User: What is the target, and where does the binder sit?

Model: It is an Enterococcus methylated-DNA--[protein]-cysteine S-methyltransferase, a DNA repair protein. The site lies near the start of its sequence and combines a helical stretch, strands and a loop. Every structure and outcome here is computed by a structural model, and none is verified by measurement.

User: Here is the target: METILIDRFTIDVYHFVVGRISSGVCYIGLEKLAATELAKFFKGWPLKAADGSSEDVQTQLTAYFTGKLEEFNFPLALVGTDFQKKVWQKLEEIPYGKTISYSRLAQQVENEKGVRAVANAVGRNPVMIVIPCHRIIGKNGRLTGYRGGISMKVALLEQEGISEFAY

And here is the starting 79-residue minibinder: SEERRERRRKILKKLKALYKKLKETGDKDEAVKDLEDLLKDSDDEEDDDFRAMFLQFKNLGFKESIAEFFKFLIKEYAQ

In silico complex, binder last:
Amino acid sequence: METILIDRFTIDVYHFVVGRISSGVCYIGLEKLAATELAKFFKGWPLKAADGSSEDVQTQLTAYFTGKLEEFNFPLALVGTDFQKKVWQKLEEIPYGKTISYSRLAQQVENEKGVRAVANAVGRNPVMIVIPCHRIIGKNGRLTGYRGGISMKVALLEQEGISEFAY
Amino acid sequence: SEERRERRRKILKKLKALYKKLKETGDKDEAVKDLEDLLKDSDDEEDDDFRAMFLQFKNLGFKESIAEFFKFLIKEYAQ
């Protein structure tokens, strides 16, 4: 297995960890979760600190948080099962400033009986924000879990101009 | 297998105690040291995997992850 190059940086109150391999960015998460998520998502992969290796990601995330960027353009290297990748690719299709429900997402991946399985795949999204799992909300606008916490999900939705949701 | 279950139960009890100590003190540097000490003496292959994971994260300086890593290990050892 290829070595994952690990960089980290702070934007506002968020301490990000980024992992990348030669084919692209494979991980974006919060530092407080990163050890657990990297252990789960990338079991057996060697990790190496590479300060400054993700300047492109830092620049684009900074532009996103200042309202100057709606779409990210660096390559992704998605590591996961075929089903997980199918779900994550459909998440990528949700436009900035729009939301859909878990049930609608499950329909789009042709898994009508597997809303729980789809929700699990959404929760295992390895590339936070860039794969926009925060744009999935429950029926009637209910905010359900988010791996960065509900307060972060609210902040991301409000950043994108979305204010019609419930706790 | 009986010996392994007893070892896991002892480790789980220590993990819970160290996690409680972390929650009470907030001392993340001490928590990293405590966890390193707990994982150091393993001859079991499973404990070796967790020690290797921990050492990678310690060397990367992920002390902000220490509370979540304790919770992860507690869940793993409770299985």
């Amino acid at each position: 297995m290829e070595t994952i190059l690990i960089d980290r940086f702070t934007i506002d109150v968020y301490h990000f960890v980024v992992g990348r391999i030669s084919s692209g960015v494979c991980y974006i998460g919060l530092e407080k979760l990163a050890a657990t998520e990297l252990a789960k998502f990338f079991k057996g992969w060697p990790l190496k600190a590479a300060d400054g290796s993700s300047e492109d990601v830092q620049t684009q995330l900074t532009a996103y948080f200042t309202g100057k960027l709606e779409e990210f353009n660096f390559p992704l290297a998605l590591v996961g099962t075929d089903f997980q990748k199918k779900v994550w690719q459909k998440l990528e299709e949700i436009p900035y400033g729009k939301t859909i429900s878990y049930s609608r997402l499950a329909q789009q991946v042709e898994n009508e009986k597997g809303v729980r399985a789809v929700a699990n795949a959404v929760g295992r999204n390895p590339v936070m924000i860039v794969i926009p799992c925060h744009r999935i909300i429950g029926k009637n606008g209910r905010l359900t879990g988010y791996r960065g916490g509900i307060s972060m999900k609210v902040a991301l939705l409000e950043q994108e101009g979305i204010s019609e949701f419930a706790y | 297998s009986e010996e392994r279950r007893e070892r896991r139960r002892k480790i789980l009890k220590k993990l819970k105690a160290l996690y409680k100590k972390l929650k009470e003190t907030g001392d993340k540097d001490e928590a990293v040291k405590d966890l390193e000490d707990l994982l150091k003496d393993s001859d079991d292959e499973e404990d070796d995997d967790f020690r290797a994971m921990f050492l990678q994260f310690k060397n990367l300086g992920f002390k902000e992850s220490i509370a979540e890593f304790f919770k992860f290990l507690i869940k793993e050892y409770a299985q």

With D37A and F50Y, would the binder hold the target more firmly?

Model: Yes, more firmly, by prediction. The starting design has no reliable placement on the target, and this mutant gains one. Neither A37 in binder helix 2 nor Y50 in helix 3 steadily touches the target, so contacts don't explain the gain, and neither mutation can be credited alone. The mutant becomes the current lead.

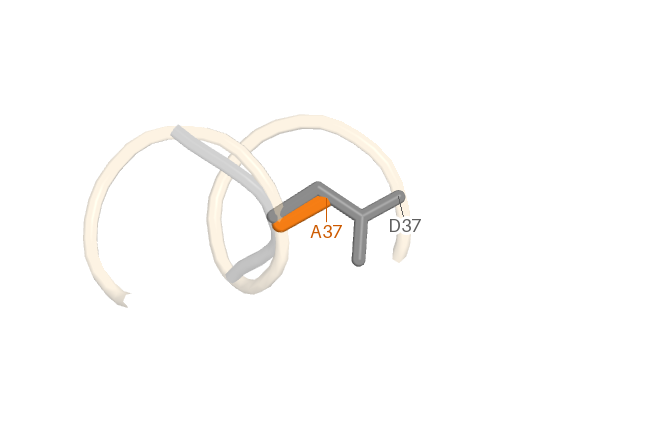
The binder's D37A, with no target residue near enough to draw; close-ups show old side chains gray, new ones orange and target residues blue. Here and below, any dashes link polar atoms that lie close in one sampled model; the text counts only contacts that most of the models share.

User: Is binding preserved, improved or reduced following F62E?

Model: Greatly reduced, in the model. F62, in a binder loop, rests against the target's I6, R8, V17 and A34, and with glutamate the binder has no clear position. Despite the positive R8, this largely nonpolar patch probably suits a carboxylate poorly.

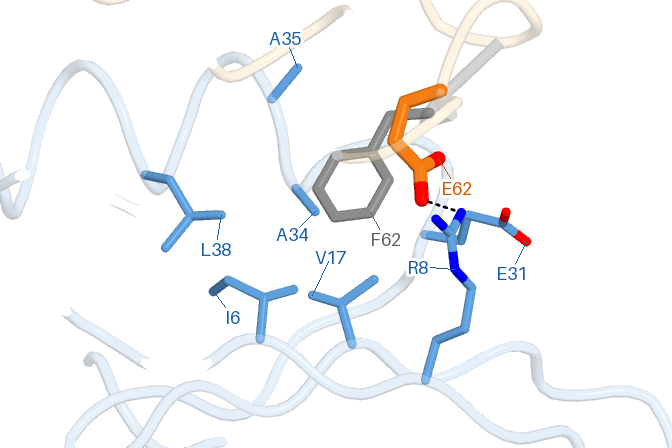
F62E beside target residues including I6, R8, V17 and A34.

User: After K63S and S65A, how well does it bind?

Model: Less well than the current lead, the model suggests, and its placement becomes uncertain. In binder helix 4, K63 has no lasting target contact, while S65 lies against the target's A35 and hydrogen-bonds to the backbone of E31 and A35. Losing that hydroxyl is a plausible cause, though the two mutations aren't separated.

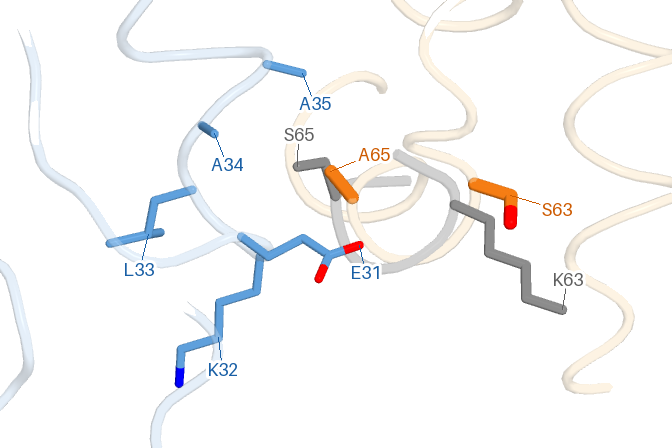
S65A and K63S, with target residues E31 through A35.

User: Can I order L60V without worrying about losing binding?

Model: No, predicted binding drops sharply. L60, in binder helix 3, nestles against the target's I6, L47 and A49, and its backbone hydrogen-bonds to R8. The mutant finds no convincing fit. Valine is shorter and less comfortable in helices, so it may fall short of these strand residues or disturb the backbone.

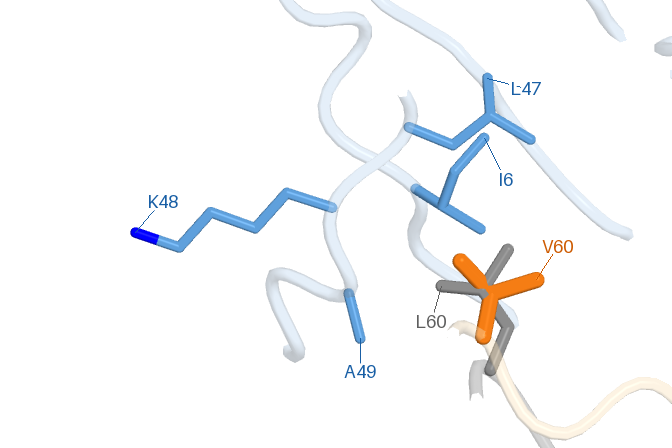
L60V with the target's I6, L47, K48 and A49.

User: Would Q56W together with E64K give a firmer hold?

Model: No, a far weaker one is predicted, with no settled placement. Q56, in binder helix 3, touches the target's L47 and hydrogen-bonds to its backbone, while E64 in helix 4 lies against the target's E31. Tryptophan may be too bulky to keep that bond, but the charge reversal could also contribute.

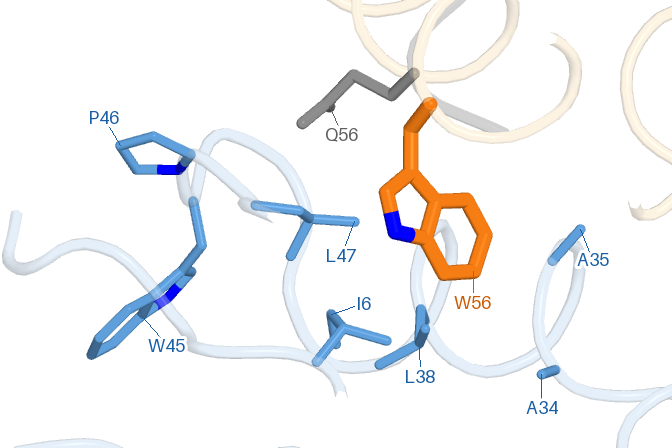
Q56W among target residues including L38, W45, P46 and L47.

User: Does S65Q preserve, improve or reduce binding?

Model: It reduces predicted binding, and the binder no longer docks reliably. Glutamine can form hydrogen bonds, but it is probably too long for the space where serine meets the target backbone at E31 and A35.

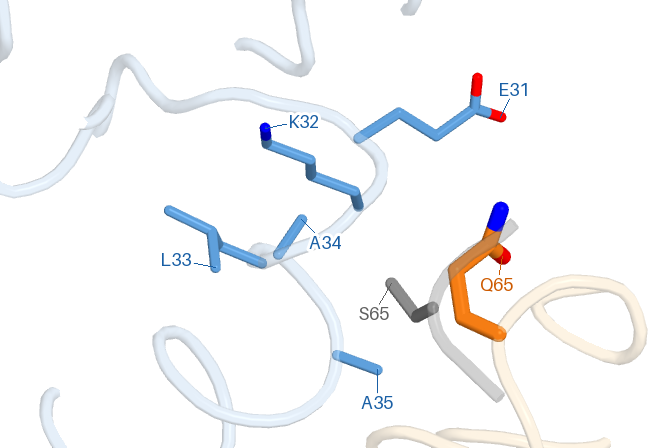
S65Q beside the target's E31 through A35.

User: How well does it bind after Q56M?

Model: Much less well, by prediction, and without a dependable position. Methionine is about as long as glutamine but lacks its amide, which suggests that the hydrogen bond to the target's L47 matters more than filling the space.

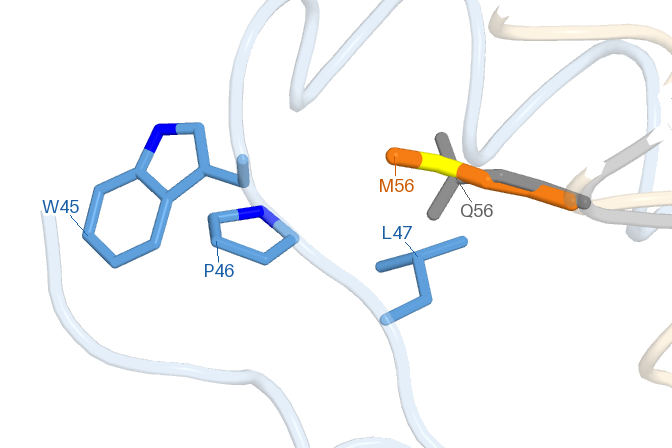
Q56M with the target's W45, P46 and L47.

User: Is F72G safe to order?

Model: No, binding is expected to fall steeply. F72, in binder helix 4, leans on the target's T36 and K40, and the mutant has no defined bound arrangement. Glycine removes the ring covering those residues and may also loosen the helix.

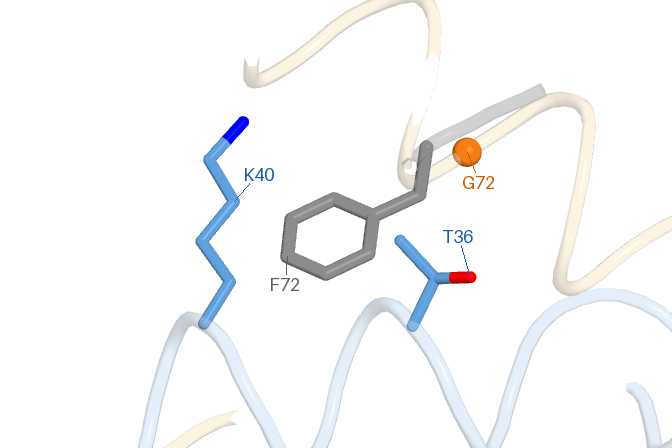
F72G with the target's T36 and K40.

User: Would the binder hold on more firmly with Q56N?

Model: No, less firmly in the model, although it stays docked. Asparagine still touches the target's L47 but loses the backbone hydrogen bond, presumably because its amide can't reach. Other contacts shift too. Binder F62 leaves the target's I6 and picks up A35 and L38, binder E64 leaves E31, and binder S65 meets K32 while losing its hydrogen bond to A35.

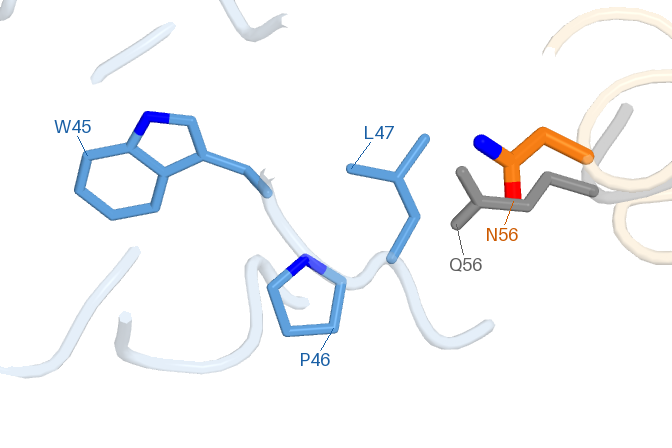
Q56N beside the target's W45, P46 and L47.

User: What happens to binding following Q56A?

Model: It is predicted to be reduced, with placement uncertain. Alanine's methyl group cannot hydrogen-bond to the target's L47. Every replacement at this position fares worse, consistent with a need for both glutamine's reach and its amide, though the contacts don't explain why alanine costs less than methionine.

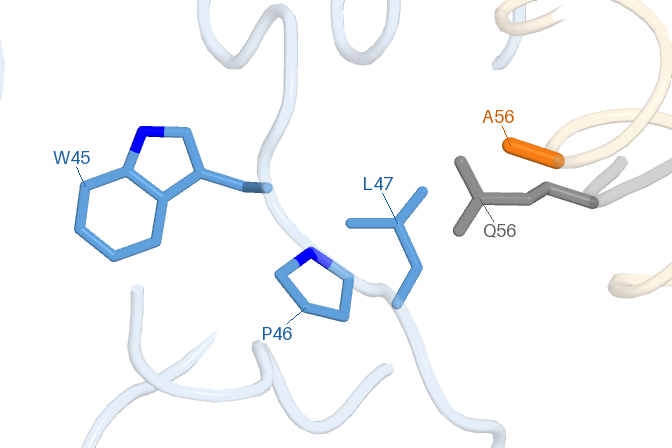
Q56A near the target's W45, P46 and L47.

User: After S65D, how well does it bind?

Model: Far less well, according to the model, which cannot place it with confidence. Serine can donate a hydrogen bond to backbone oxygens around the target's E31 and A35. Aspartate cannot, and its charge may be repelled by E31. The current lead still carries only D37A and F50Y.

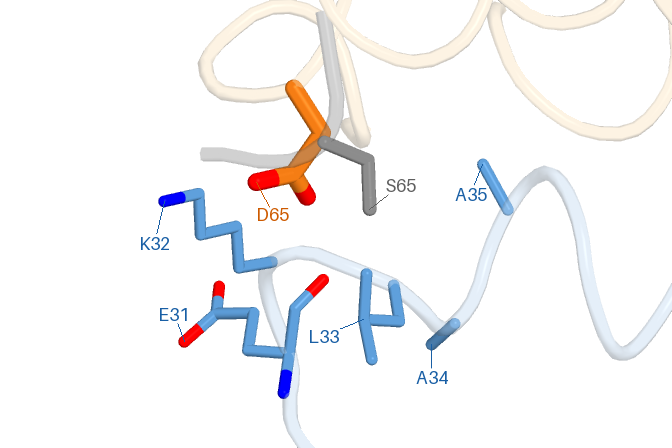
S65D with the target's E31 through A35.

User: Can I order F62L without losing binding?

Model: Yes, binding is predicted to improve, and this mutant becomes the current lead. Leucine keeps the loop's contact with the target's R8, gives up I6, V17 and A34, and adds E31. A smaller hydrophobic side chain may fit better along the nonpolar stems of R8 and E31, where glutamate would bring an unfavorable charge.

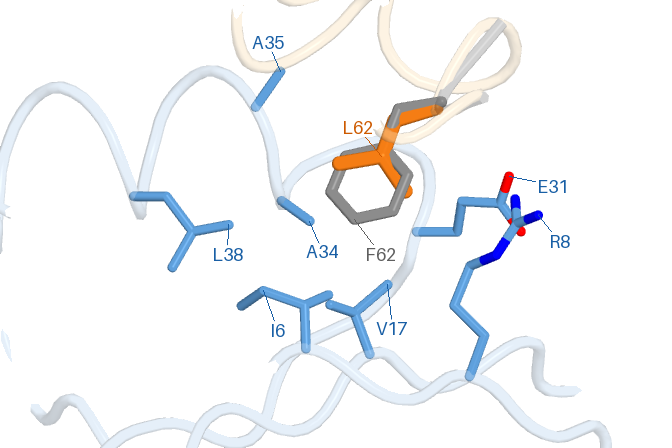
F62L amid target residues including I6, R8, V17, E31 and A34.

User: Would adding F70I make the hold firmer?

Model: Yes, the modelled hold is firmer. Neither side chain at this position in binder helix 4 keeps contact with the target, but binder Q56 gains a hydrogen bond to the backbone of the target's W45. The effect may be indirect, through the binder's own packing. F70I joins the current lead.

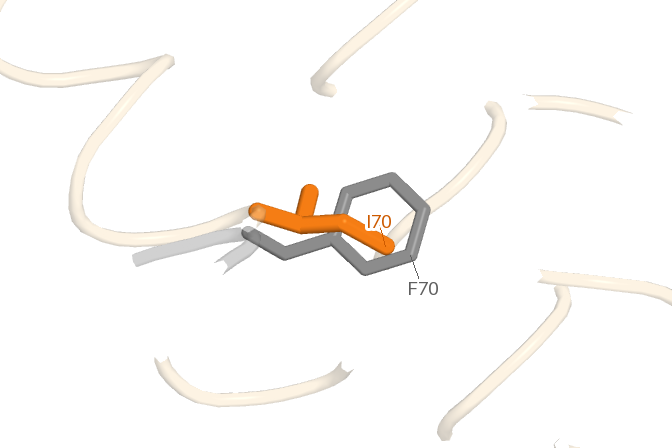
F70I, with no target residue close enough to show.

User: Is binding preserved, improved or reduced with K13A?

Model: Preserved, by prediction. Position 13, in binder helix 1, has no stable contact with the target as either lysine or alanine, which fits the lack of effect. The current lead keeps K13.

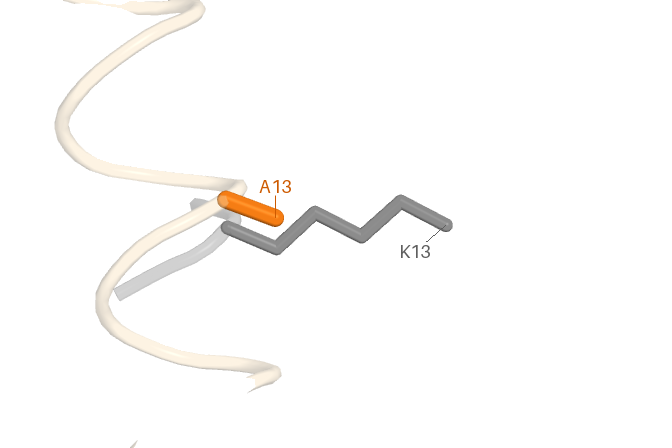
K13A, with no target residue within drawing distance.

User: How well does it bind after D48K?

Model: Better than before, the model predicts, so D48K enters the current lead. Neither residue at this position in binder helix 3 steadily engages the target. Binder D49 loses its salt bridge to the target's K43, and binder Q56 loses its bond to W45, so the contacts leave the gain unexplained.

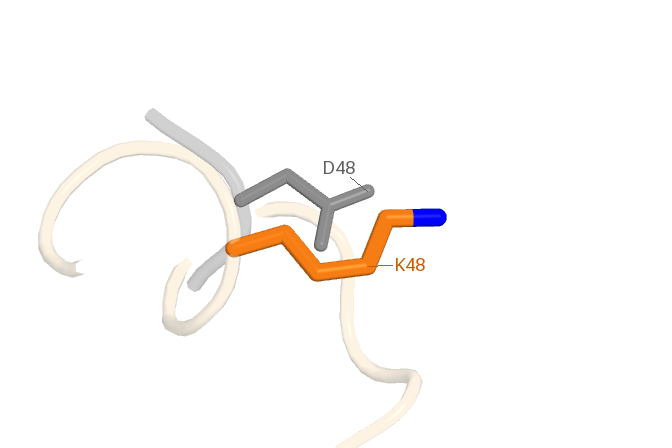
D48K, with no target residue near enough to appear.

User: Which design is best overall?

Model: The one carrying D37A, D48K, F50Y, F62L and F70I. It has a confidently modelled interface and is predicted to bind far better than the start.

Its sequence is: SEERRERRRKILKKLKALYKKLKETGDKDEAVKDLEALLKDSDDEEDKDYRAMFLQFKNLGLKESIAEFIKFLIKEYAQ

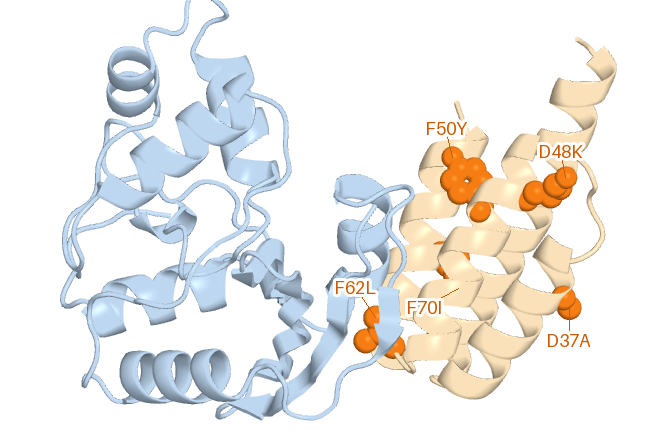
The whole final complex, with the target pale blue, the binder pale orange and side chains that differ from the start as orange spheres.

User: So what does this target want from a binder?

Model: The predictions favor hydrophobic contacts around precise hydrogen bonds to the target's backbone. On the binder, that means leucine at 60 against the target's I6, L47 and A49, leucine at 62 against R8 and E31, and phenylalanine at 72 over T36 and K40. It also means glutamine at 56 to reach the backbone of the target's L47, and a small serine at 65 for that of E31, A34 and A35. Binder M53, F57, E68 and F69 add contacts along the target's helical stretch, though no mutant tests them.

The predictions disfavor trimming the side chains at binder positions 60 and 72, placing acids at 62 or 65, lengthening S65, and replacing Q56. They also suggest that positions without direct target contact can help.